The starting design was a nanobody (VHH) set against a largely helical face of acyl carrier protein from Pseudomonadota, with all three CDR loops taking part.

Target sequence: MDSAALKEKLIAVLGQIQADSGLECPPLTGATKPIENLPKFDSKVWPVATTILATETGATIPNDVNIFVDETTKLPRSIDEIAAFVCALLKKQSEKEAAAA

Starting nanobody: QVQLVESGGGLVRPGGSLRLSCAASGSVRRIIVMGWYRQAPGKQRELVARISRSGSTQYADSVKGRFTISRDNAKNAVYLQMNSLKPEDTAVYYCNAMVLGDDFYDYWGQGTQVTVSS

Folding the sequences together gives this model.
Amino acid sequence: MDSAALKEKLIAVLGQIQADSGLECPPLTGATKPIENLPKFDSKVWPVATTILATETGATIPNDVNIFVDETTKLPRSIDEIAAFVCALLKKQSEKEAAAA
Amino acid sequence: QVQLVESGGGLVRPGGSLRLSCAASGSVRRIIVMGWYRQAPGKQRELVARISRSGSTQYADSVKGRFTISRDNAKNAVYLQMNSLKPEDTAVYYCNAMVLGDDFYDYWGQGTQVTVSS
């Protein structure tokens, strides 16, 4: 799955969460930072959003990995940055599986 | 509020099959992912299978090809068909539902024992 396809799924997941919660969803772009730009998108929501995205993409996202905050910088990630991060996880997953074969 | 009731566990010989059922009640419209987790004695709880509202599925590598998760939206139920069971599948199996609403909730059933032994 390339980064553009993953970005599309991420946007759909975020929109689904806002709609199911009865919240407004602003226009979502690659520059959008979910933590900063989505109403009530707090740490209770992050595991749910991560689980839906993992289920939709087939990615294995470790429990100690935060896709919404860069833990090195402590800064929130944009949609583009989240998509790139998960795409890199999928790449590592695919390489590990190929090496084991 | 969501309540989860599991059934279908039991004792089975290696190579056998079981079908687990989990019925959800309460605010079921808000359920976005349902799944099964398992915990063997002395081990951490692990994902077995989960299914999203859109029907996408994810399986643990150890169960791929042997287990199948499915859902019945009319009954608000999720099922785990377990085939070719092995002793290492012995565990308590928990139904889980992730729910969105005014708050975010992670609901668990009480668990059902699956024992695979000769």

Residues are numbered sequentially along each chain, not by an antibody scheme. In CDR1, I32 lay against target V48 and I52, and V33 against target I52. In CDR3, M98 covered target V48 and T51, and L100 met target I17 and D20. CDR2 was more polar: R50 engaged target T51 and T55, R53 paired with target D20, Q58 reached the backbone of target A59, and S52, S54 and S56 all hydrogen-bonded to target E56. Every structure and every gain or loss in binding was computed, and none was checked by experiment.

The first design made the change Q58Y, replacing the glutamine that hydrogen-bonded to the backbone of target A59. It was inferior to the start by the score. No reliable pose emerged, so the loss of that bond was only a possible cause. The start remained the parent, the best design so far and the base for further changes.

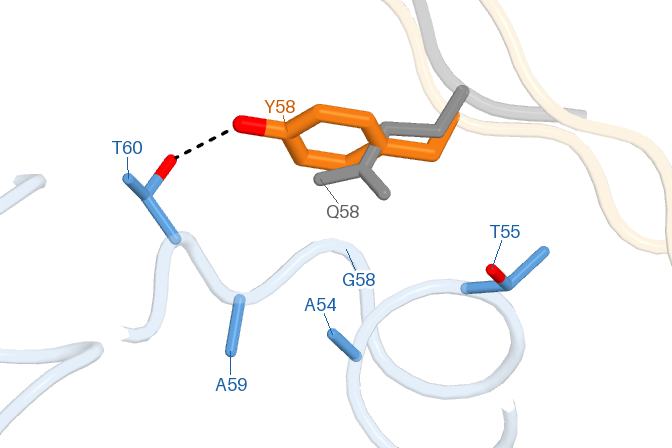
Q58Y near target T55, G58, A59 and T60, with the old side chain in gray, the new one in orange and target residues in blue. Here and below, any dashes link polar atoms that lie close in one sampled model; a bond that most other predictions lack is treated as absent in the text.

R50W replaced an arginine that rested on target T51 and T55 and hydrogen-bonded to the latter. By the score this design was inferior, and it was dropped. Its placement was uncertain, but a rigid indole probably could not copy the flexible reach and polar tip of arginine.

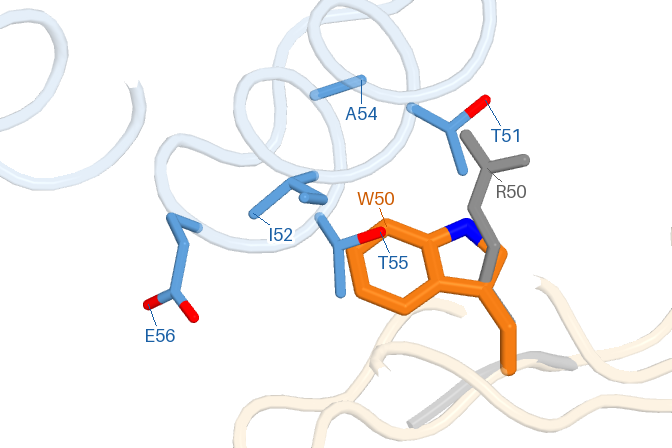
R50W laid onto the parent's pose, beside target T51, A54 and T55.

L100I changed the CDR3 leucine that touched target I17 and D20. The design was far superior by the score and became the parent. I100 kept both contacts and added target S21 and V48, while binder Q58 gained contact with target A54. The two isomers are equal in size, so the benefit probably came from shape, with isoleucine better bridging the two target helices.

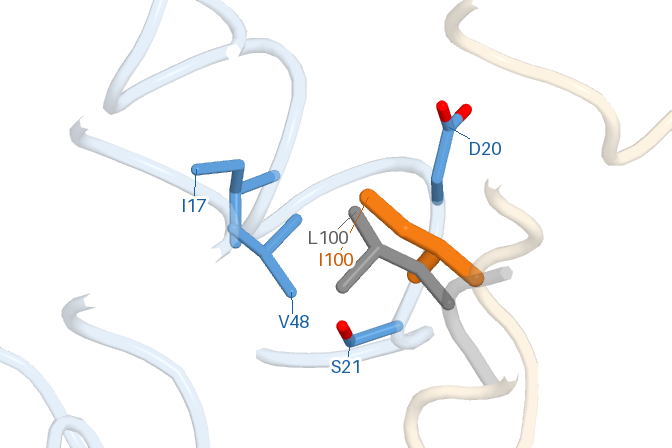
L100I among target I17, D20, S21 and V48.

Q58Y was then made on the new parent, where the glutamine touched target A54 and T55 and bonded to the A59 backbone. The result was inferior by the score. Y58 lay on target T55 and G58 and hydrogen-bonded to T60, but CDR3 suffered: I100 left target S21, F104 left target I17, and D103 lost its salt bridge to target K44. In this setting, fitting the ring seemed to pull on the other end of the interface.

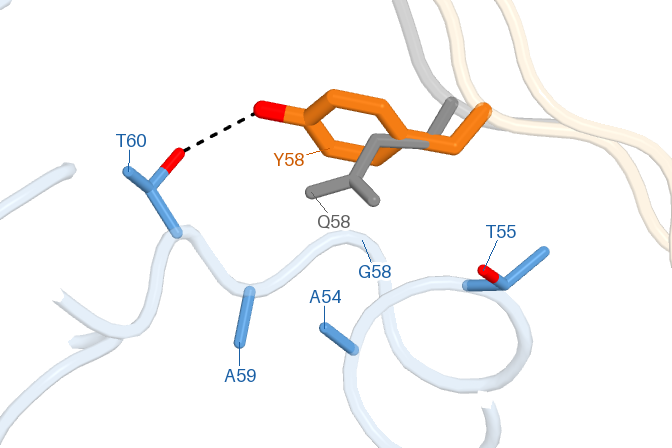
Q58Y with target A54, T55, G58, A59 and T60.

I100W put a large aromatic in place of the isoleucine contacting target I17, D20, S21 and V48. It was about level with the parent by the score, so I100 stayed. The tryptophan hydrogen-bonded to target S21 and leaned on K44, V45 and V48, and binder I32 gained target V48. However, binder R50, Q58 and F104 lost target T51, A54 and I17, respectively. Gains and losses apparently cancelled.

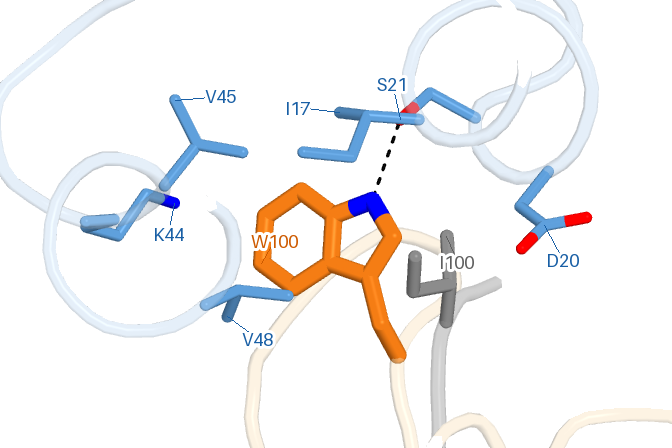
I100W amid target I17, D20, S21, K44, V45 and V48.

S56Y altered a serine that both touched and hydrogen-bonded to target E56. The score placed this design far below the parent, and no dependable complex was obtained. A bulky ring may have crowded the turn where the binder's serines gathered around the glutamate.

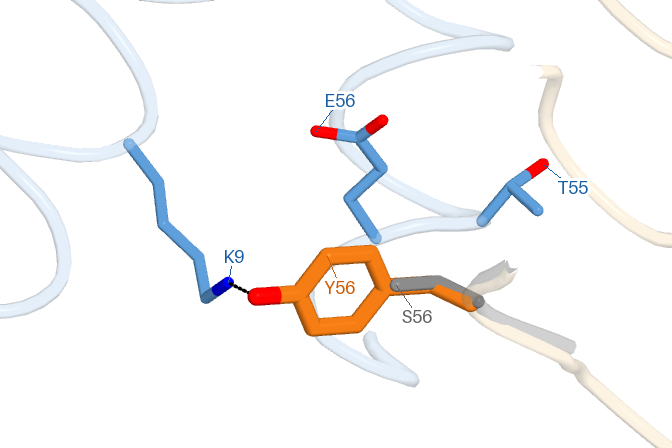
S56Y near target K9, T55 and E56.

The next design combined I100L, G101L and F104Y. In the parent, I100 contacted target I17, D20, S21 and V48, G101 grazed target D20 and S21, and F104 sat on target I17, V45 and V48. The combination proved far inferior by the score and had no trustworthy pose. Undoing the earlier gain at position 100 probably contributed, but the effects of the other two changes could not be separated.

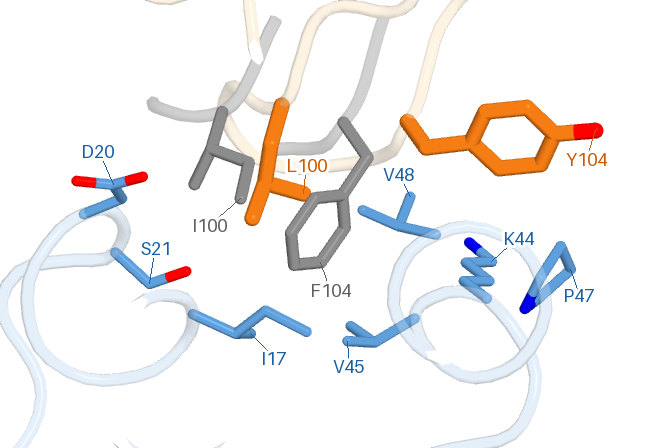
F104Y and I100L with target I17, D20, S21, V45 and V48.

R53G removed the side chain that formed a salt bridge with target D20. This was inferior by the score. G53 made no lasting contact, and binder R30 took up a salt bridge with target D20 instead. That substitute pairing seemed insufficient, and glycine may also have loosened the loop.

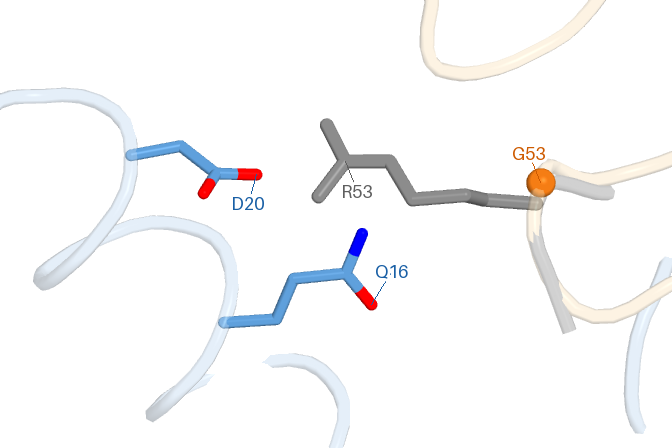
R53G opposite target Q16 and D20.

S52M exchanged a serine hydrogen-bonded to target E56 for a longer, nonpolar residue. By the score, the design was inferior to the parent. M52 reached target I52 and T55, and binder V33 and M98 gained target T51 and P47, respectively. Yet binder S54 lost its bond to target E56, S56 stopped resting against that residue, and F104 left target I17. Extra nonpolar contact apparently did not repay the damage to the polar network.

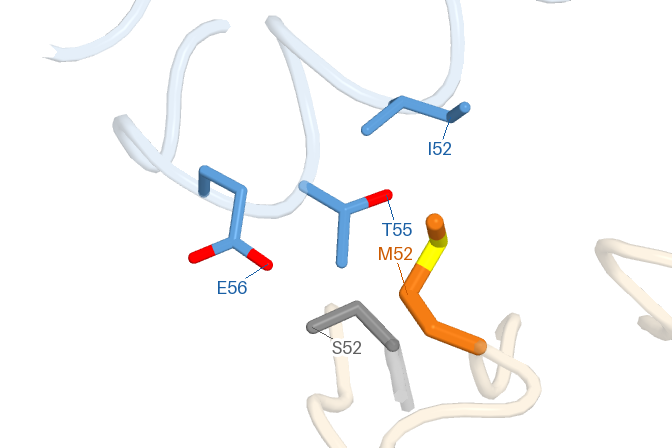
S52M beside target I52, T55 and E56.

R50Q shortened and neutralized the arginine lying across target T51 and T55. It came out far inferior by the score, with no well-defined binding mode. Glutamine can still form hydrogen bonds, which suggested that arginine's length or charge mattered beyond polarity alone.

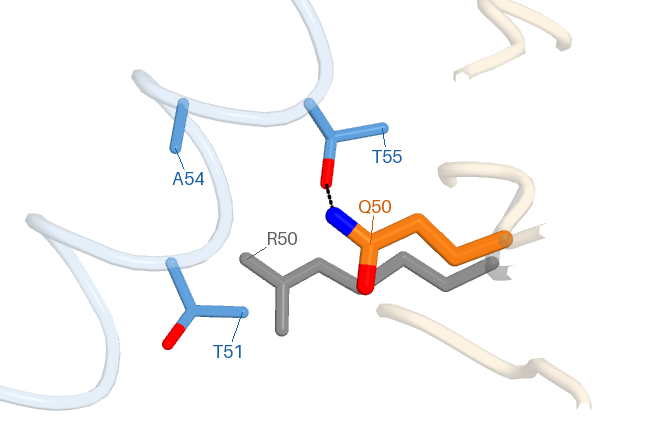
R50Q next to target T51, A54 and T55.

R53N placed a short amide where arginine had paired with target D20. The design was inferior by the score. N53 found no steady partner, binder I100 lost target I17 and S21, and binder Q58 lost target A54. Together with the glycine result, this pointed to a need for a long, positive side chain that could reach the aspartate.

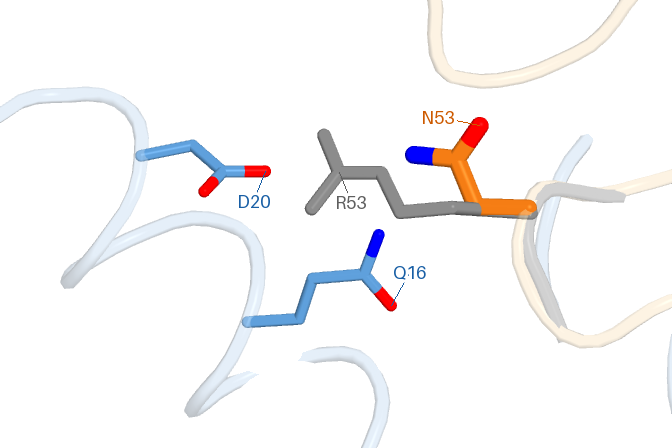
R53N with target Q16 and D20.

R50E, I51V and G101A were made together. R50 had rested on target T51 and T55, whereas I51 only brushed target T55 and G101 only brushed target D20 and S21. By the score this design was far inferior, and it could not be placed with confidence. Charge reversal near an acidic surface was a plausible cause, in line with the other R50 replacements, though it was not tested alone.

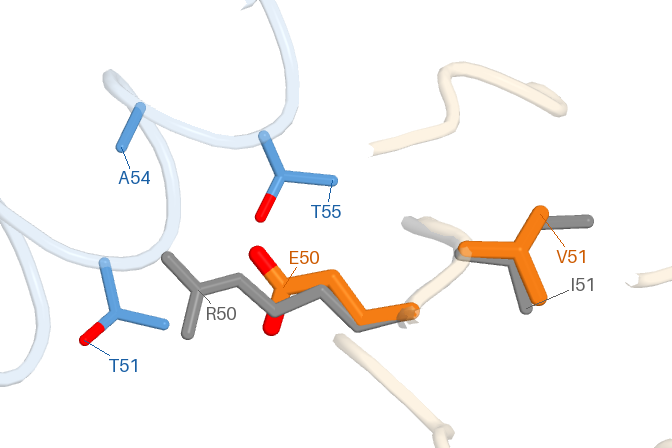
R50E and I51V laid onto the parent's pose, near target T51, A54 and T55.

I32V trimmed one carbon from a CDR1 residue that, in this parent, touched target Q16 and I52. The design was superior by the score and became the parent, now carrying I32V and L100I. V32 kept target I52 but not Q16, and binder Q58 lost target A54. The contacts did not explain the gain, although the smaller side chain may have fitted with less strain.

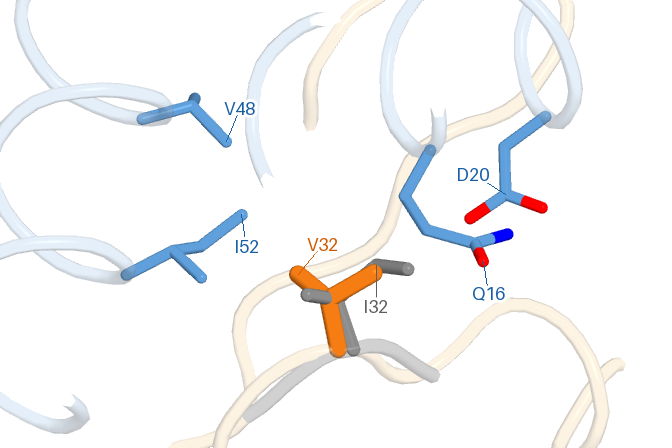
I32V among target Q16, D20, V48 and I52.

S52Y replaced the serine that now lay against target T55 while hydrogen-bonding to target E56. It was far inferior by the score and gave no credible pose. As with methionine, the likely trouble was a large side chain at a site suited to a small hydroxyl.

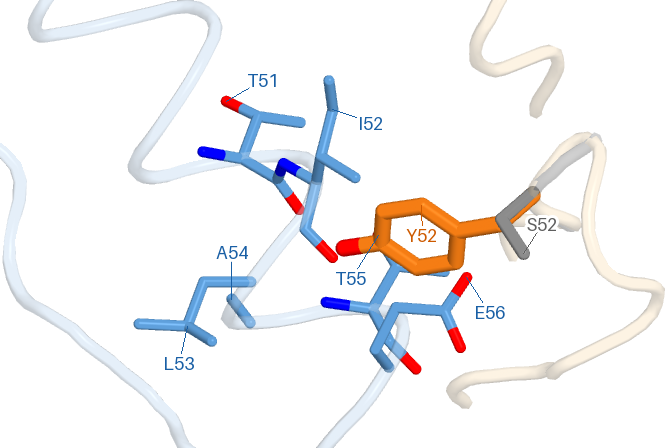
S52Y laid onto the parent's pose, alongside target T51, I52, T55 and E56.

Another design joined S56G, Q58Y and M98L. S56 had touched and bonded to target E56, Q58 had met target T55 and the A59 backbone, and M98 had covered target V48 and T51. The trio was superior by the score, and all three changes passed into the parent. G56 only skimmed target T55 and E56, Y58 lay along target G58, A59 and T60 with a hydrogen bond to T60, and L98 kept methionine's partners. Binder T57 gained a backbone-to-backbone hydrogen bond with target T55 and binder K64 a salt bridge with target E97, while R50 lost its bond to target T55. Since Q58Y alone had twice been inferior, context seemed to matter. Glycine may have let the strand settle closer and seat the ring, but no single change could be credited, and this parent also carried V32.

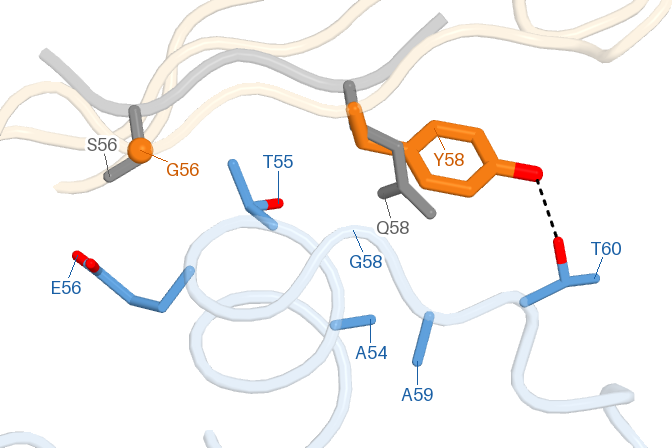
Q58Y and S56G with target T55, E56, G58, A59 and T60.

T57N changed the threonine whose backbone bonded to that of target T55. The design was roughly equal to the parent by the score, and T57 was retained. N57 made the same bond, probably because a main-chain contact depends little on the side chain.

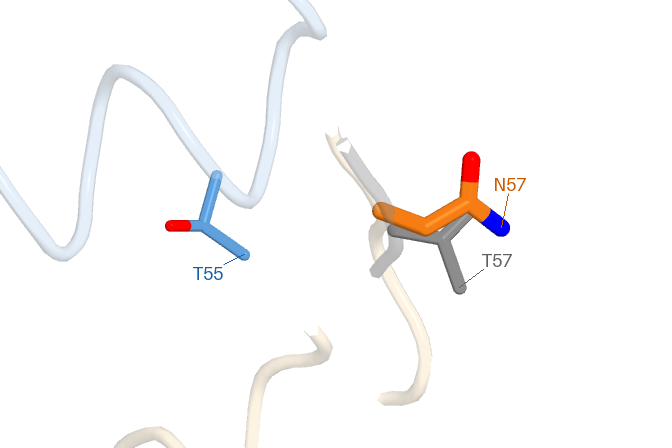
T57N beside target T55.

The best design overall carried I32V, S56G, Q58Y, M98L and L100I. It was far superior to the start by the score, and its interface was predicted with confidence.

Final nanobody: QVQLVESGGGLVRPGGSLRLSCAASGSVRRIVVMGWYRQAPGKQRELVARISRSGGTYYADSVKGRFTISRDNAKNAVYLQMNSLKPEDTAVYYCNALVIGDDFYDYWGQGTQVTVSS

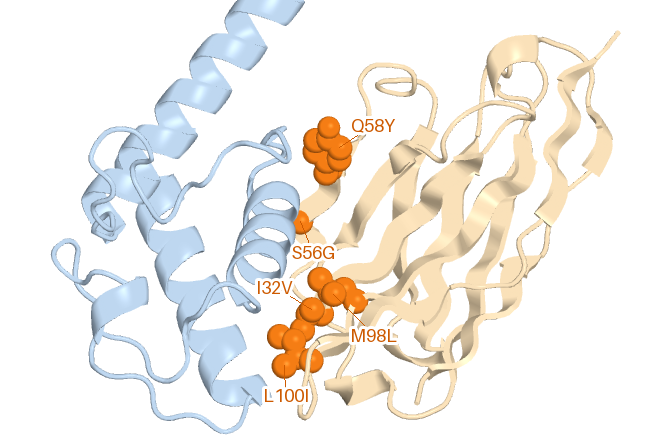
The whole final complex, with the target in pale blue, the binder in pale orange and side chains that differ from the start as orange spheres.

Taken together, the predictions favored a binder that covered the target's nonpolar helical patch and met the polar residues around it. Isoleucine at binder position 100, spanning target I17, D20, S21 and V48, gave the clearest gain. Tryptophan, which also reached target S21 and V48, did about as well, and leucine much less well. Valines at binder positions 32 and 33 on target I52, with L98 and F104 around target V48, completed that cover.

On the polar side, they favored binder R50 across target T51 and T55, R53 opposite target D20, and small hydroxyls at positions 52 and 54 for target E56. Salt bridges from binder D103 and K64 to target K44 and E97 flanked the site, although those binder positions, like 33 and 54, were never varied. Tyrosine at binder position 58 was favored only in the company of G56, L98 and V32, while position 57 tolerated asparagine. The changes to avoid, by these predictions, were replacing R50 or R53, putting bulk at binder position 52 or 56, and adding local contacts at the expense of the E56 network or the fit of CDR3.